Q: What is the target, and what is the starting point?
A: The target is a nucleotidyltransferase domain-containing protein from an unclassified Cenarchaeum, an archaeon; the sequence used may be one domain of it. The binder is a 74-residue minibinder that grips it with two helices. Every structure and every verdict below comes from computation, and no experiment stands behind any of them.

Target sequence: MTSPIDITPYHLQIVQDILRRYLPSGFCVWVFGSRATWATRYSSDLDIAVQGANKLDFDTRLAIDIAFDESELPYTVDIIDLNDIDAKFKQIVDKEKIPLHIDNTK
Starting binder sequence: QEELTDSDIEELKQLFKERTEIKERFYLFRRHGEGTGGDDGKDYLERYRPRKRRLLRRYKRLRRLRERRRRRRQ

Computed backbone of the complex, before any changes:
């Protein structure tokens, strides 16, 4: 079975665990970019979009970046808050994004 | 034993903003569009990653110091 996102199951679990720990309740999460469109290069970043009722505050964003930096992921994870980008960029992200469930009940 | 200054916080905020702007440019002009000077993303990433890592290391060090101070006051 092929995953819709170009990321190993092990790495996906790390991503989900970090986001579950740090993101406030009510935030939705997606993957976009090369790992969502299967255009991944050797060292492609993992592009993650988030959106809640309010902008993600700086301290929370920083805690997430630190957690990913301390993880064993071999690539950079970039967090984009959809409340913080202009409409043209948001339209592009909206076309590519694939939901990432951090509340996995499987 | 350095402290995280308002300047350091602003640099982190600026780095996050710059990264978002570079991503926007990349997605607007990727492979079917025209990216004049098509190496901007790679050059930026080579400078961005070390800058971010340096600032994150400073922040992590200061966070540990603040936690040790809080524990002593309890």
């Amino acid at each position: 079975m092929t995953s819709p996102i170009d990321i190993t199951p092990y790495h996906l679990q790390i991503v989900q665990d970090i986001l579950r720990r740090y993101l406030p309740s009510g935030f939705c999460v997606w993957v976009f970019g090369s790992r969502a469109t299967w255009a991944t290069r050797y060292s492609s970043d993992l592009d993650i979009a988030v959106q809640g009722a309010n902008k993600l505050d700086f301290d929370t964003r920083l805690a997430i970046d630190i957690a990913f930096d301390e993880s064993e992921l071999p690539y950079t994870v970039d967090i984009i808050d959809l409340n913080d980008i202009d409409a043209k960029f948001k339209q592009i992200v909206d076309k590519e994004k694939i939901p990432l469930h951090i509340d996995n009940t499987k | 034993q350095e402290e995280l200054t308002d300047s350091d916080i602003e640099e982190l905020k600026q780095l996050f903003k710059e990264r978002t702007e570079i991503k926007e440019r990349f997605y607007l002009f990727r492979r079917h569009g025209e990216g004049t000077g098509g190496d901007d993303g790679k050059d930026y990433l080579e400078r961005y990653r070390p800058r971010k890592r340096r600032l994150l290391r400073r922040y992590k060090r200061l966070r540990r110091l603040r936690e040790r101070r809080r524990r002593r006051r309890q």

Q: What does the binding site offer?
A: It mixes greasy patches with a good deal of negative charge. On the target's helices, Phe58, Leu62 and Ile66 form one hydrophobic stretch, flanked by Arg61, Asp65, Asp69 and Glu70. Phe89 and Ile92 form another, near Phe32 and Gly33. Between them lie the acids Asp45, Asp47 and Asp78. In the starting model, the binder's helix 1 sets Ile9, Leu12 and Phe16 against Phe58, Lys23 among the acids, and Tyr27 against Phe89 and Ile92. Its helix 2 brings lysines and arginines to Asp65, Asp69 and Glu70.

Q: What happens with p.Tyr27Phe/p.Arg53Tyr? In the starting design, Tyr27 on helix 1 lies against Phe32, Gly33, Phe89 and Ile92 and hydrogen-bonds to Asp47, while Arg53 on helix 2 forms a salt bridge with Asp69.
A: Predicted affinity is about unchanged, so the starting design remains the best design so far. Phe27 keeps the hydrophobic contacts without the hydrogen bond, and Tyr53 finds no lasting partner. Perhaps the aromatic ring matters more at position 27 than its hydroxyl.

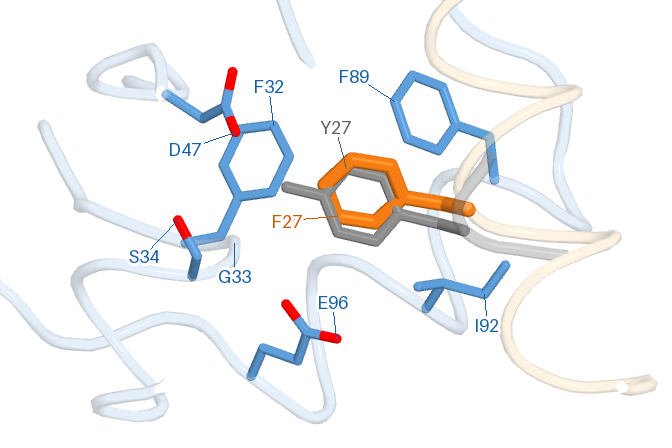
p.Tyr27Phe near the target's Phe32, Asp47, Phe89 and Ile92, with the old side chain gray, the new one orange and target residues blue. In every panel, a dashed line is a polar contact in that particular model; a bond that most other predictions lack is treated as absent in the text.

Q: Can two arginines be replaced by uncharged residues, as in p.Arg19Gln/p.Arg49Met? Arg19 on helix 1 pairs with Asp45 and Asp78; Arg49 on helix 2 pairs with Asp45 and hydrogen-bonds to Thr76.
A: The pair is predicted to be advantageous, and both mutations carry forward. Gln19 hydrogen-bonds to Arg61 and Asp78, and Met49 rests on Thr76. Lys23 still offers the acids a positive charge, which may be why two arginines can be spared. The round does not separate the two mutations.

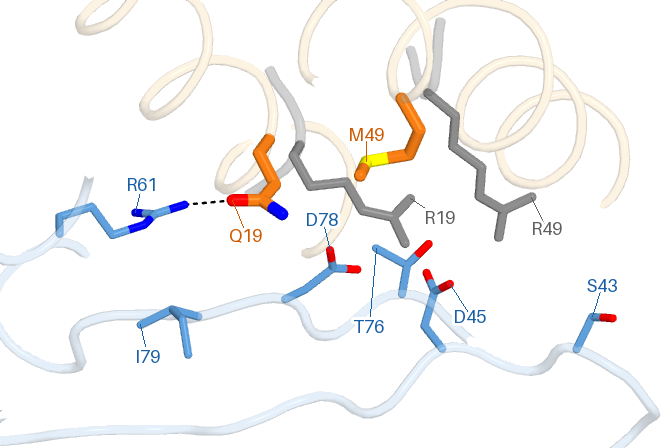
p.Arg19Gln/p.Arg49Met beside the target's Asp45, Arg61, Thr76 and Asp78.

Q: How does p.Phe16His/p.Tyr48His fare? Phe16, on helix 1, sits against Phe58, Arg61, Leu62 and Asp65; Tyr48, on helix 2, has no steady contact with the target.
A: This version is less likely to bind, by the model, and is set aside. His16 hydrogen-bonds to Arg61 but no longer touches Phe58 or Leu62, and His48 contacts nothing steadily. A smaller, more polar ring probably suits this greasy patch less well than phenylalanine, though the mutations are tested together.

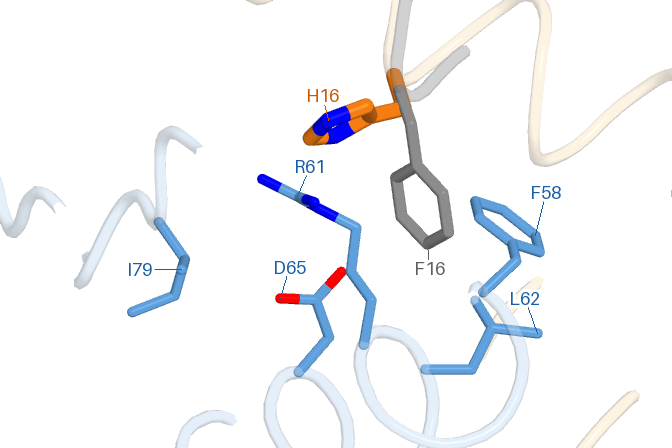
p.Phe16His near the target's Phe58, Arg61, Leu62 and Asp65.

Q: What does p.Glu24Ser/p.Tyr27Phe do? Both residues are on helix 1. Glu24 touches Phe89 and lies close to Asp86, a like charge; Tyr27 has its aromatic contacts and the hydrogen bond to Asp47.
A: Predicted affinity increases, and both mutations join the best design so far. Ser24 still touches Phe89, and Phe27 keeps its neighbors while losing the hydrogen bond. Relief from the repulsion by Asp86 is a plausible reason, especially as p.Tyr27Phe made no clear difference in its earlier pairing, but p.Glu24Ser is not tested alone.

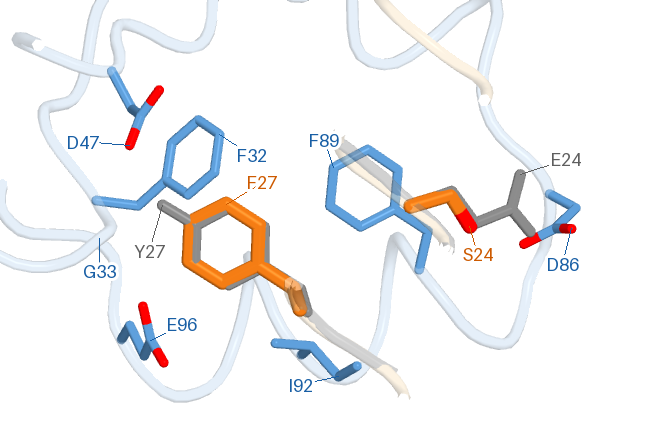
p.Glu24Ser/p.Tyr27Phe with the target's Phe32, Asp47, Asp86, Phe89 and Ile92.

Q: Is there room for a longer side chain in p.Thr20Met? Thr20, on helix 1, makes only light contact with Ile80, Asp84, Ile85 and Phe89.
A: The mutation is predicted to be highly damaging, and Thr20 stays. Met20 gains firmer contact with Asp84 and Ile85, while Lys23 loses its contact with Ile80. The bulkier side chain may disturb its surroundings; here, more contact at one position does not mean a better interface.

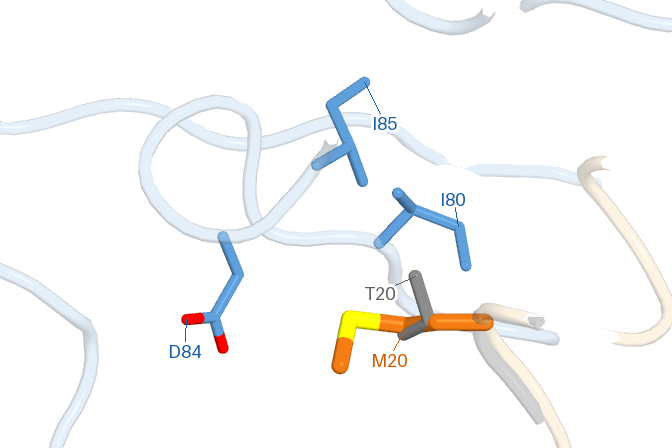
p.Thr20Met against the target's Ile80, Asp84 and Ile85.

Q: What follows from bringing charge to helix 1 with p.Leu12Glu/p.Gln19Lys? Leu12 covers Phe58 and Leu62, while Gln19 hydrogen-bonds to Arg61 and Asp78.
A: The double mutant is much less likely to bind, by the model, and is not kept. Glu12 forms a salt bridge with Arg61 but sits near the like-charged Asp65 and loses Leu62. Lys19 lies against Asp78 and Ile80 and hydrogen-bonds to the backbone of Ile79. Charge in the place of a greasy leucine is a likely part of the problem, but the blame cannot be divided.

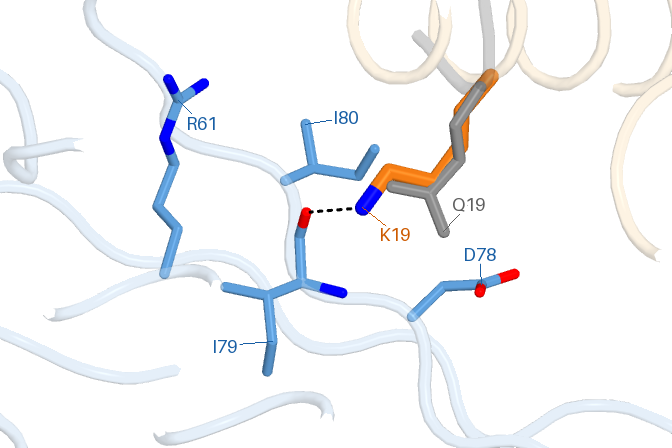
p.Gln19Lys beside the target's Arg61, Asp78, Ile79 and Ile80.

Q: Do smaller hydrophobic residues serve in p.Ile9Val/p.Tyr59Leu? Ile9 on helix 1 touches Phe58; Tyr59 on helix 2 spans Leu62 and Ile66.
A: Together they are expected to hurt, so neither is carried forward. Val9 still meets Phe58, but Leu59 reaches only Leu62, and nearby Arg63 loses its salt bridge with Glu70. Tyrosine's larger surface may cover this patch better, although the round does not isolate it.

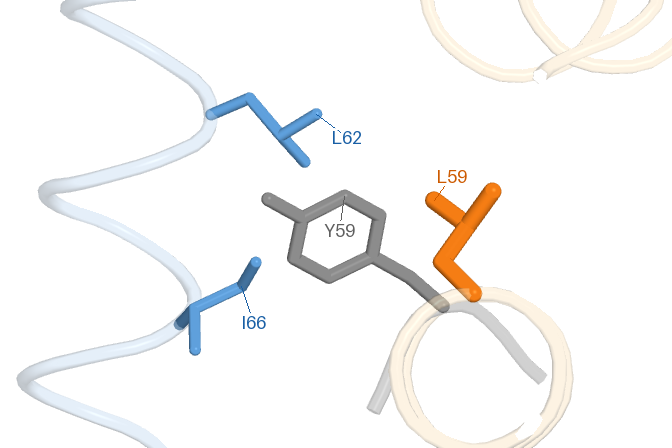
p.Tyr59Leu near the target's Leu62 and Ile66.

Q: What if two positive charges go, in p.Arg30His/p.Lys52Asp? Arg30, on helix 1, forms a salt bridge with Glu96; Lys52, on helix 2, forms one with Asp65 while lying close to Arg61.
A: Predicted affinity decreases sharply, and the best design so far stands. Neither His30 nor Asp52 keeps a steady contact. The loss of two salt bridges to an acidic surface fits the result, without showing which loss matters more.

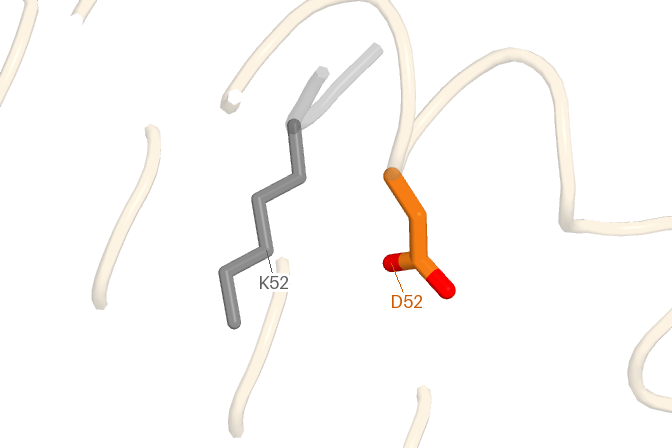
p.Lys52Asp with the old binder laid onto the new pose, where no target residue is close enough to be drawn.

Q: Are lysine and arginine interchangeable in p.Lys60Arg? Lys60, on helix 2, touches Ile66 and Glu70 and forms a salt bridge with Asp69.
A: Not by this prediction: the mutation is less likely to bind, and Lys60 remains. Arg60 retains those contacts and even adds a salt bridge with Glu70, so the contacts do not explain the drop.

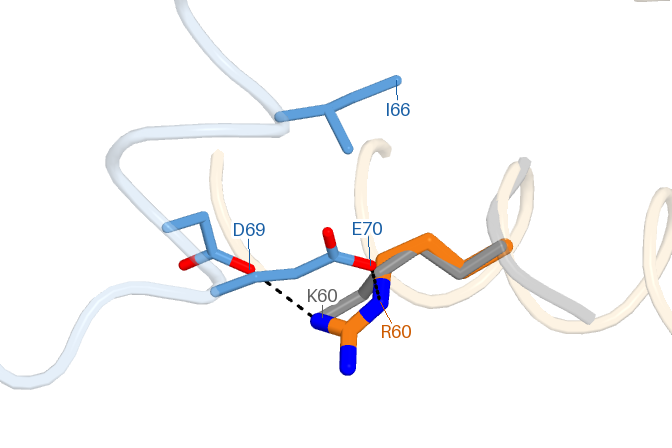
p.Lys60Arg beside the target's Ile66, Asp69 and Glu70.

Q: And the opposite swap, in p.Asp40Arg/p.Arg63Lys? Both positions are on helix 2; Asp40 has no steady contact, while Arg63 forms a salt bridge with Glu70.
A: The pair is predicted to be damaging and is dropped. Arg40 contacts nothing steadily, and Lys63 does not hold on to Glu70. The missing salt bridge is a reasonable suspect, with the caveat that position 40 changes too.

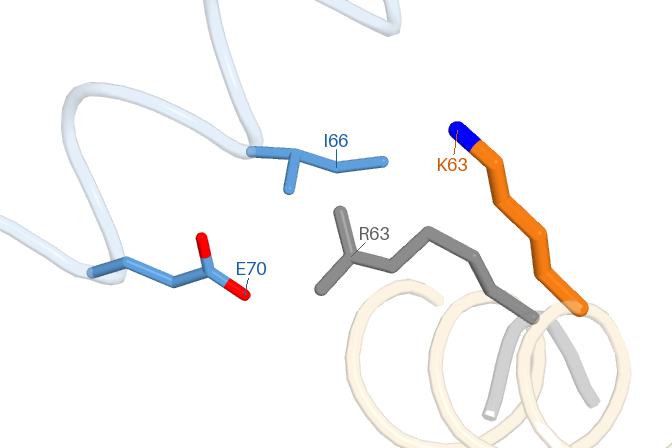
p.Arg63Lys near the target's Ile66 and Glu70.

Q: How does p.Gln19Asn/p.Arg53Trp compare? Gln19 hydrogen-bonds to Arg61 and Asp78 from helix 1, and Arg53 on helix 2 now has no steady partner.
A: It is much less likely to bind, by the model, and goes no further. Asn19 only grazes Arg61, Asp78 and Ile80, and Trp53 only grazes Asp69. Asparagine has the same amide group on a shorter side chain, which may leave it short of its partners; a share for Trp53 cannot be excluded.

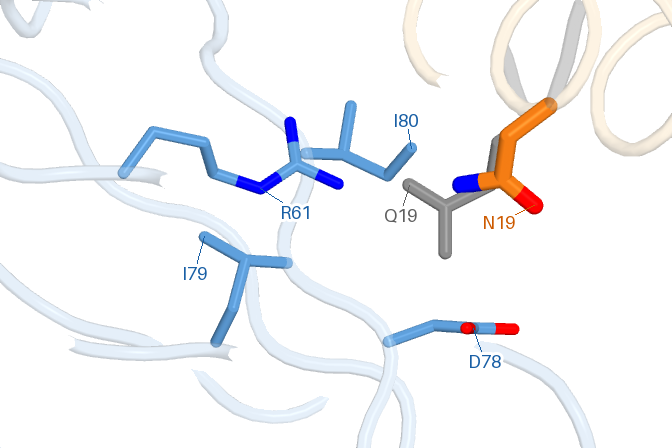
p.Gln19Asn with the target's Arg61, Asp78, Ile79 and Ile80.

Q: Does extra aromatic surface help in p.Lys13Phe/p.Arg31Trp? Both residues are on helix 1: Lys13 touches Phe58, and Arg31 lies near Lys95, a like charge.
A: The two are expected to hurt, and the best design so far is unchanged. Phe13 still meets Phe58, while Trp31 touches Ile92, Lys95 and Glu96 and hydrogen-bonds to Glu96. These added contacts give no explanation for the decline.

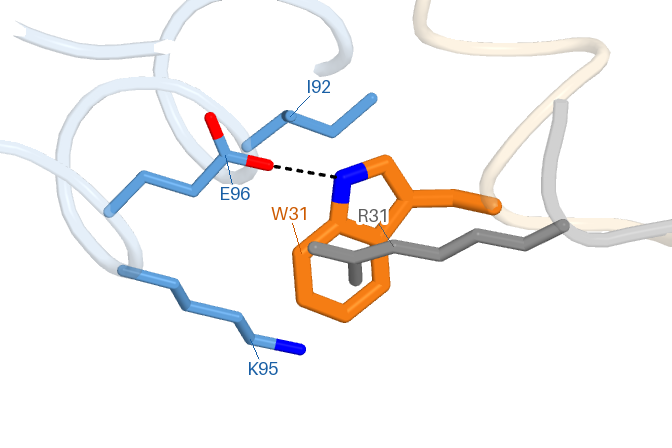
p.Arg31Trp near the target's Ile92, Lys95 and Glu96.

Q: What does reshaping two hydrophobic residues do, in p.Ile9Met/p.Leu12Ile? On helix 1, Ile9 touches Phe58, and Leu12 touches Phe58 and Leu62.
A: Predicted affinity decreases, so both original residues stay. Met9 and Ile12 keep the same target neighbors, but Leu56 on helix 2 loses Ile66. The fit may depend on side-chain shape as well as greasiness, though the contacts alone do not settle it.

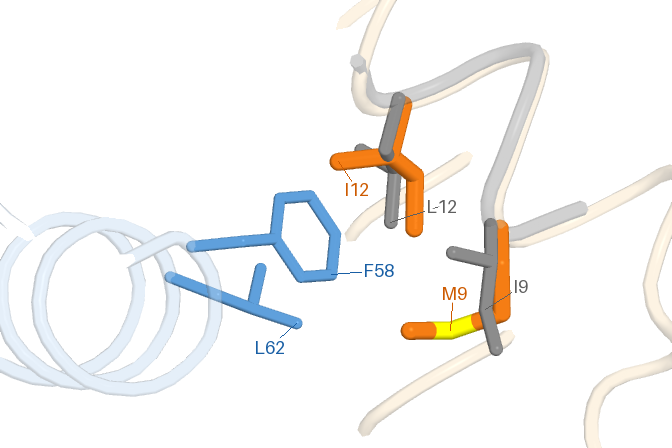
p.Ile9Met/p.Leu12Ile against the target's Phe58 and Leu62.

Q: What does reversing a charge do in p.Arg31Asp? Arg31, on helix 1, sits close to the positively charged Lys95.
A: The mutation is predicted to be advantageous, and Asp31 is carried forward. It touches Ile92 but now lies near Glu96, another acid. Escaping Lys95's repulsion may contribute, yet the new like-charge neighbor leaves the gain only partly explained.

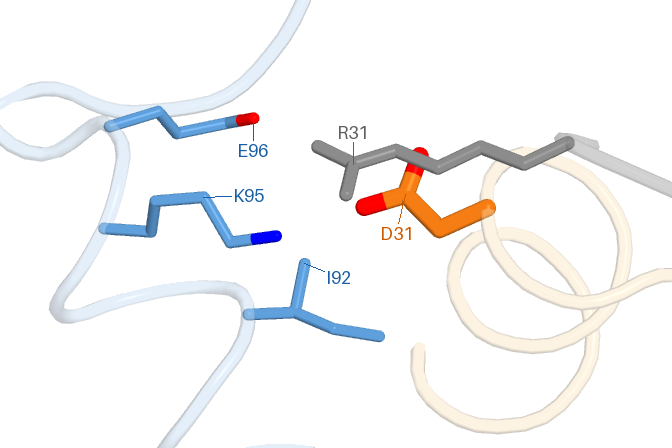
p.Arg31Asp beside the target's Ile92, Lys95 and Glu96.

Q: Can helix 2 take p.Tyr48His/p.Arg63Leu? Tyr48 only brushes Arg61, whereas Arg63 forms a salt bridge with Glu70.
A: The model expects a large loss, and the pair is rejected. Neither His48 nor Leu63 has a steady contact, and Asp31 also loses Ile92. Leucine cannot replace arginine's charge opposite Glu70, a likely contributor in a round that changes both positions.

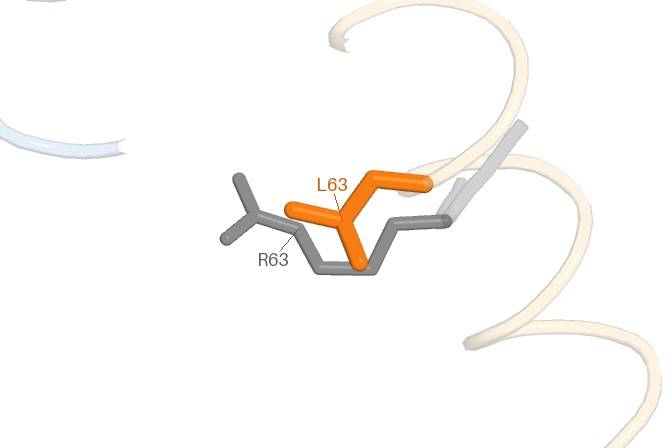
p.Arg63Leu with the old binder laid onto the new pose, where no target residue is close enough to be drawn.

Q: What comes of p.Phe16His/p.Lys60Arg? Phe16 on helix 1 lies against Phe58, Arg61 and Asp65; Lys60 on helix 2 touches Ile66 and Glu70 and pairs with Asp69.
A: This combination is much less likely to bind, by the model, and is discarded. His16 hydrogen-bonds to Arg61 and Asp65 but leaves Phe58, while Arg60 keeps only the salt bridge with Asp69. Polar bonds may not make up for the lost hydrophobic cover, although both mutations could contribute.

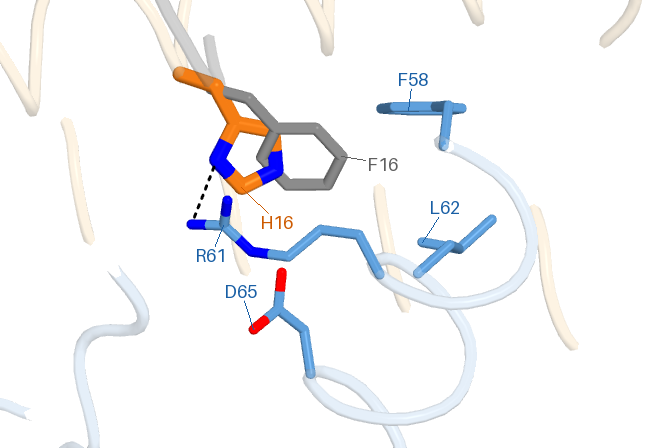
p.Phe16His near the target's Phe58, Arg61, Leu62 and Asp65.

Q: Is a slightly smaller residue enough in p.Leu12Val? Leu12, on helix 1, covers Phe58 and Leu62.
A: The mutation is predicted to be severely damaging, and Leu12 stays. Val12 still touches Phe58 but not Leu62, and Phe16 loses Asp65. With no other mutation in the round, the effect belongs to this one; valine is probably too short to cover both residues.

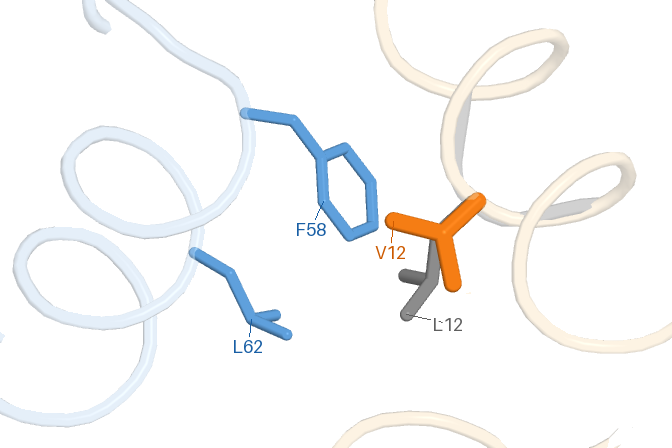
p.Leu12Val against the target's Phe58 and Leu62.

Q: Which design is the overall best?
A: It is the one carrying p.Arg19Gln/p.Glu24Ser/p.Tyr27Phe/p.Arg31Asp/p.Arg49Met, predicted to bind far better than the starting design.

Final binder sequence: QEELTDSDIEELKQLFKEQTEIKSRFFLFRDHGEGTGGDDGKDYLERYMPRKRRLLRRYKRLRRLRERRRRRRQ

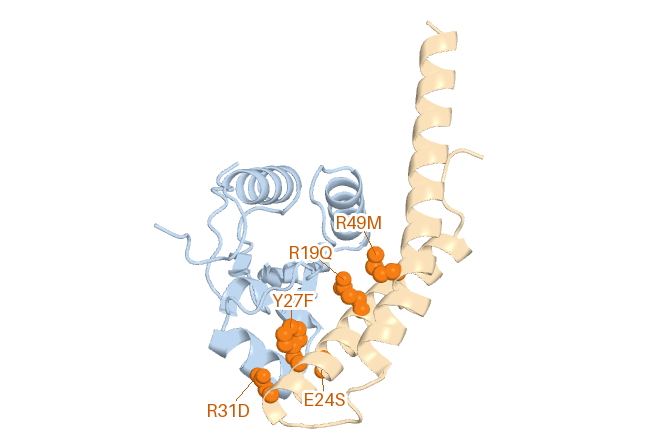
The whole final complex, with the target pale blue, the binder pale orange and the side chains that differ from the start as orange spheres.

Q: What, then, does this target want from a binder?
A: The predictions favor a well-fitted greasy face on helix 1. Leu12 is the firmest case: valine alone is badly damaging, and isoleucine and glutamate do poorly in pairs. Phe16 should probably stay aromatic and nonpolar, since histidine fails in both its pairings. Phe27 suits the patch around Phe89 and Ile92, and Thr20 should not grow into methionine.

Around this core, charge has to be placed with care. Lys23 meets the acids Asp45, Asp47 and Asp78 in the final model, though it is never varied. On helix 2, Lys60 is preferred to arginine, while Lys52 and Arg63 appear worth keeping for Asp65 and Glu70, on evidence from paired mutations only. Position 19 favors glutamine over the lysine and asparagine tried there, again in pairs. Acidic side chains near the target's acids are generally a risk, yet Asp31 is favored beside Glu96, so charge counting alone is not enough. Nor is adding contacts: Met20, Arg60 and Trp31 all gain some in rounds predicted to be worse.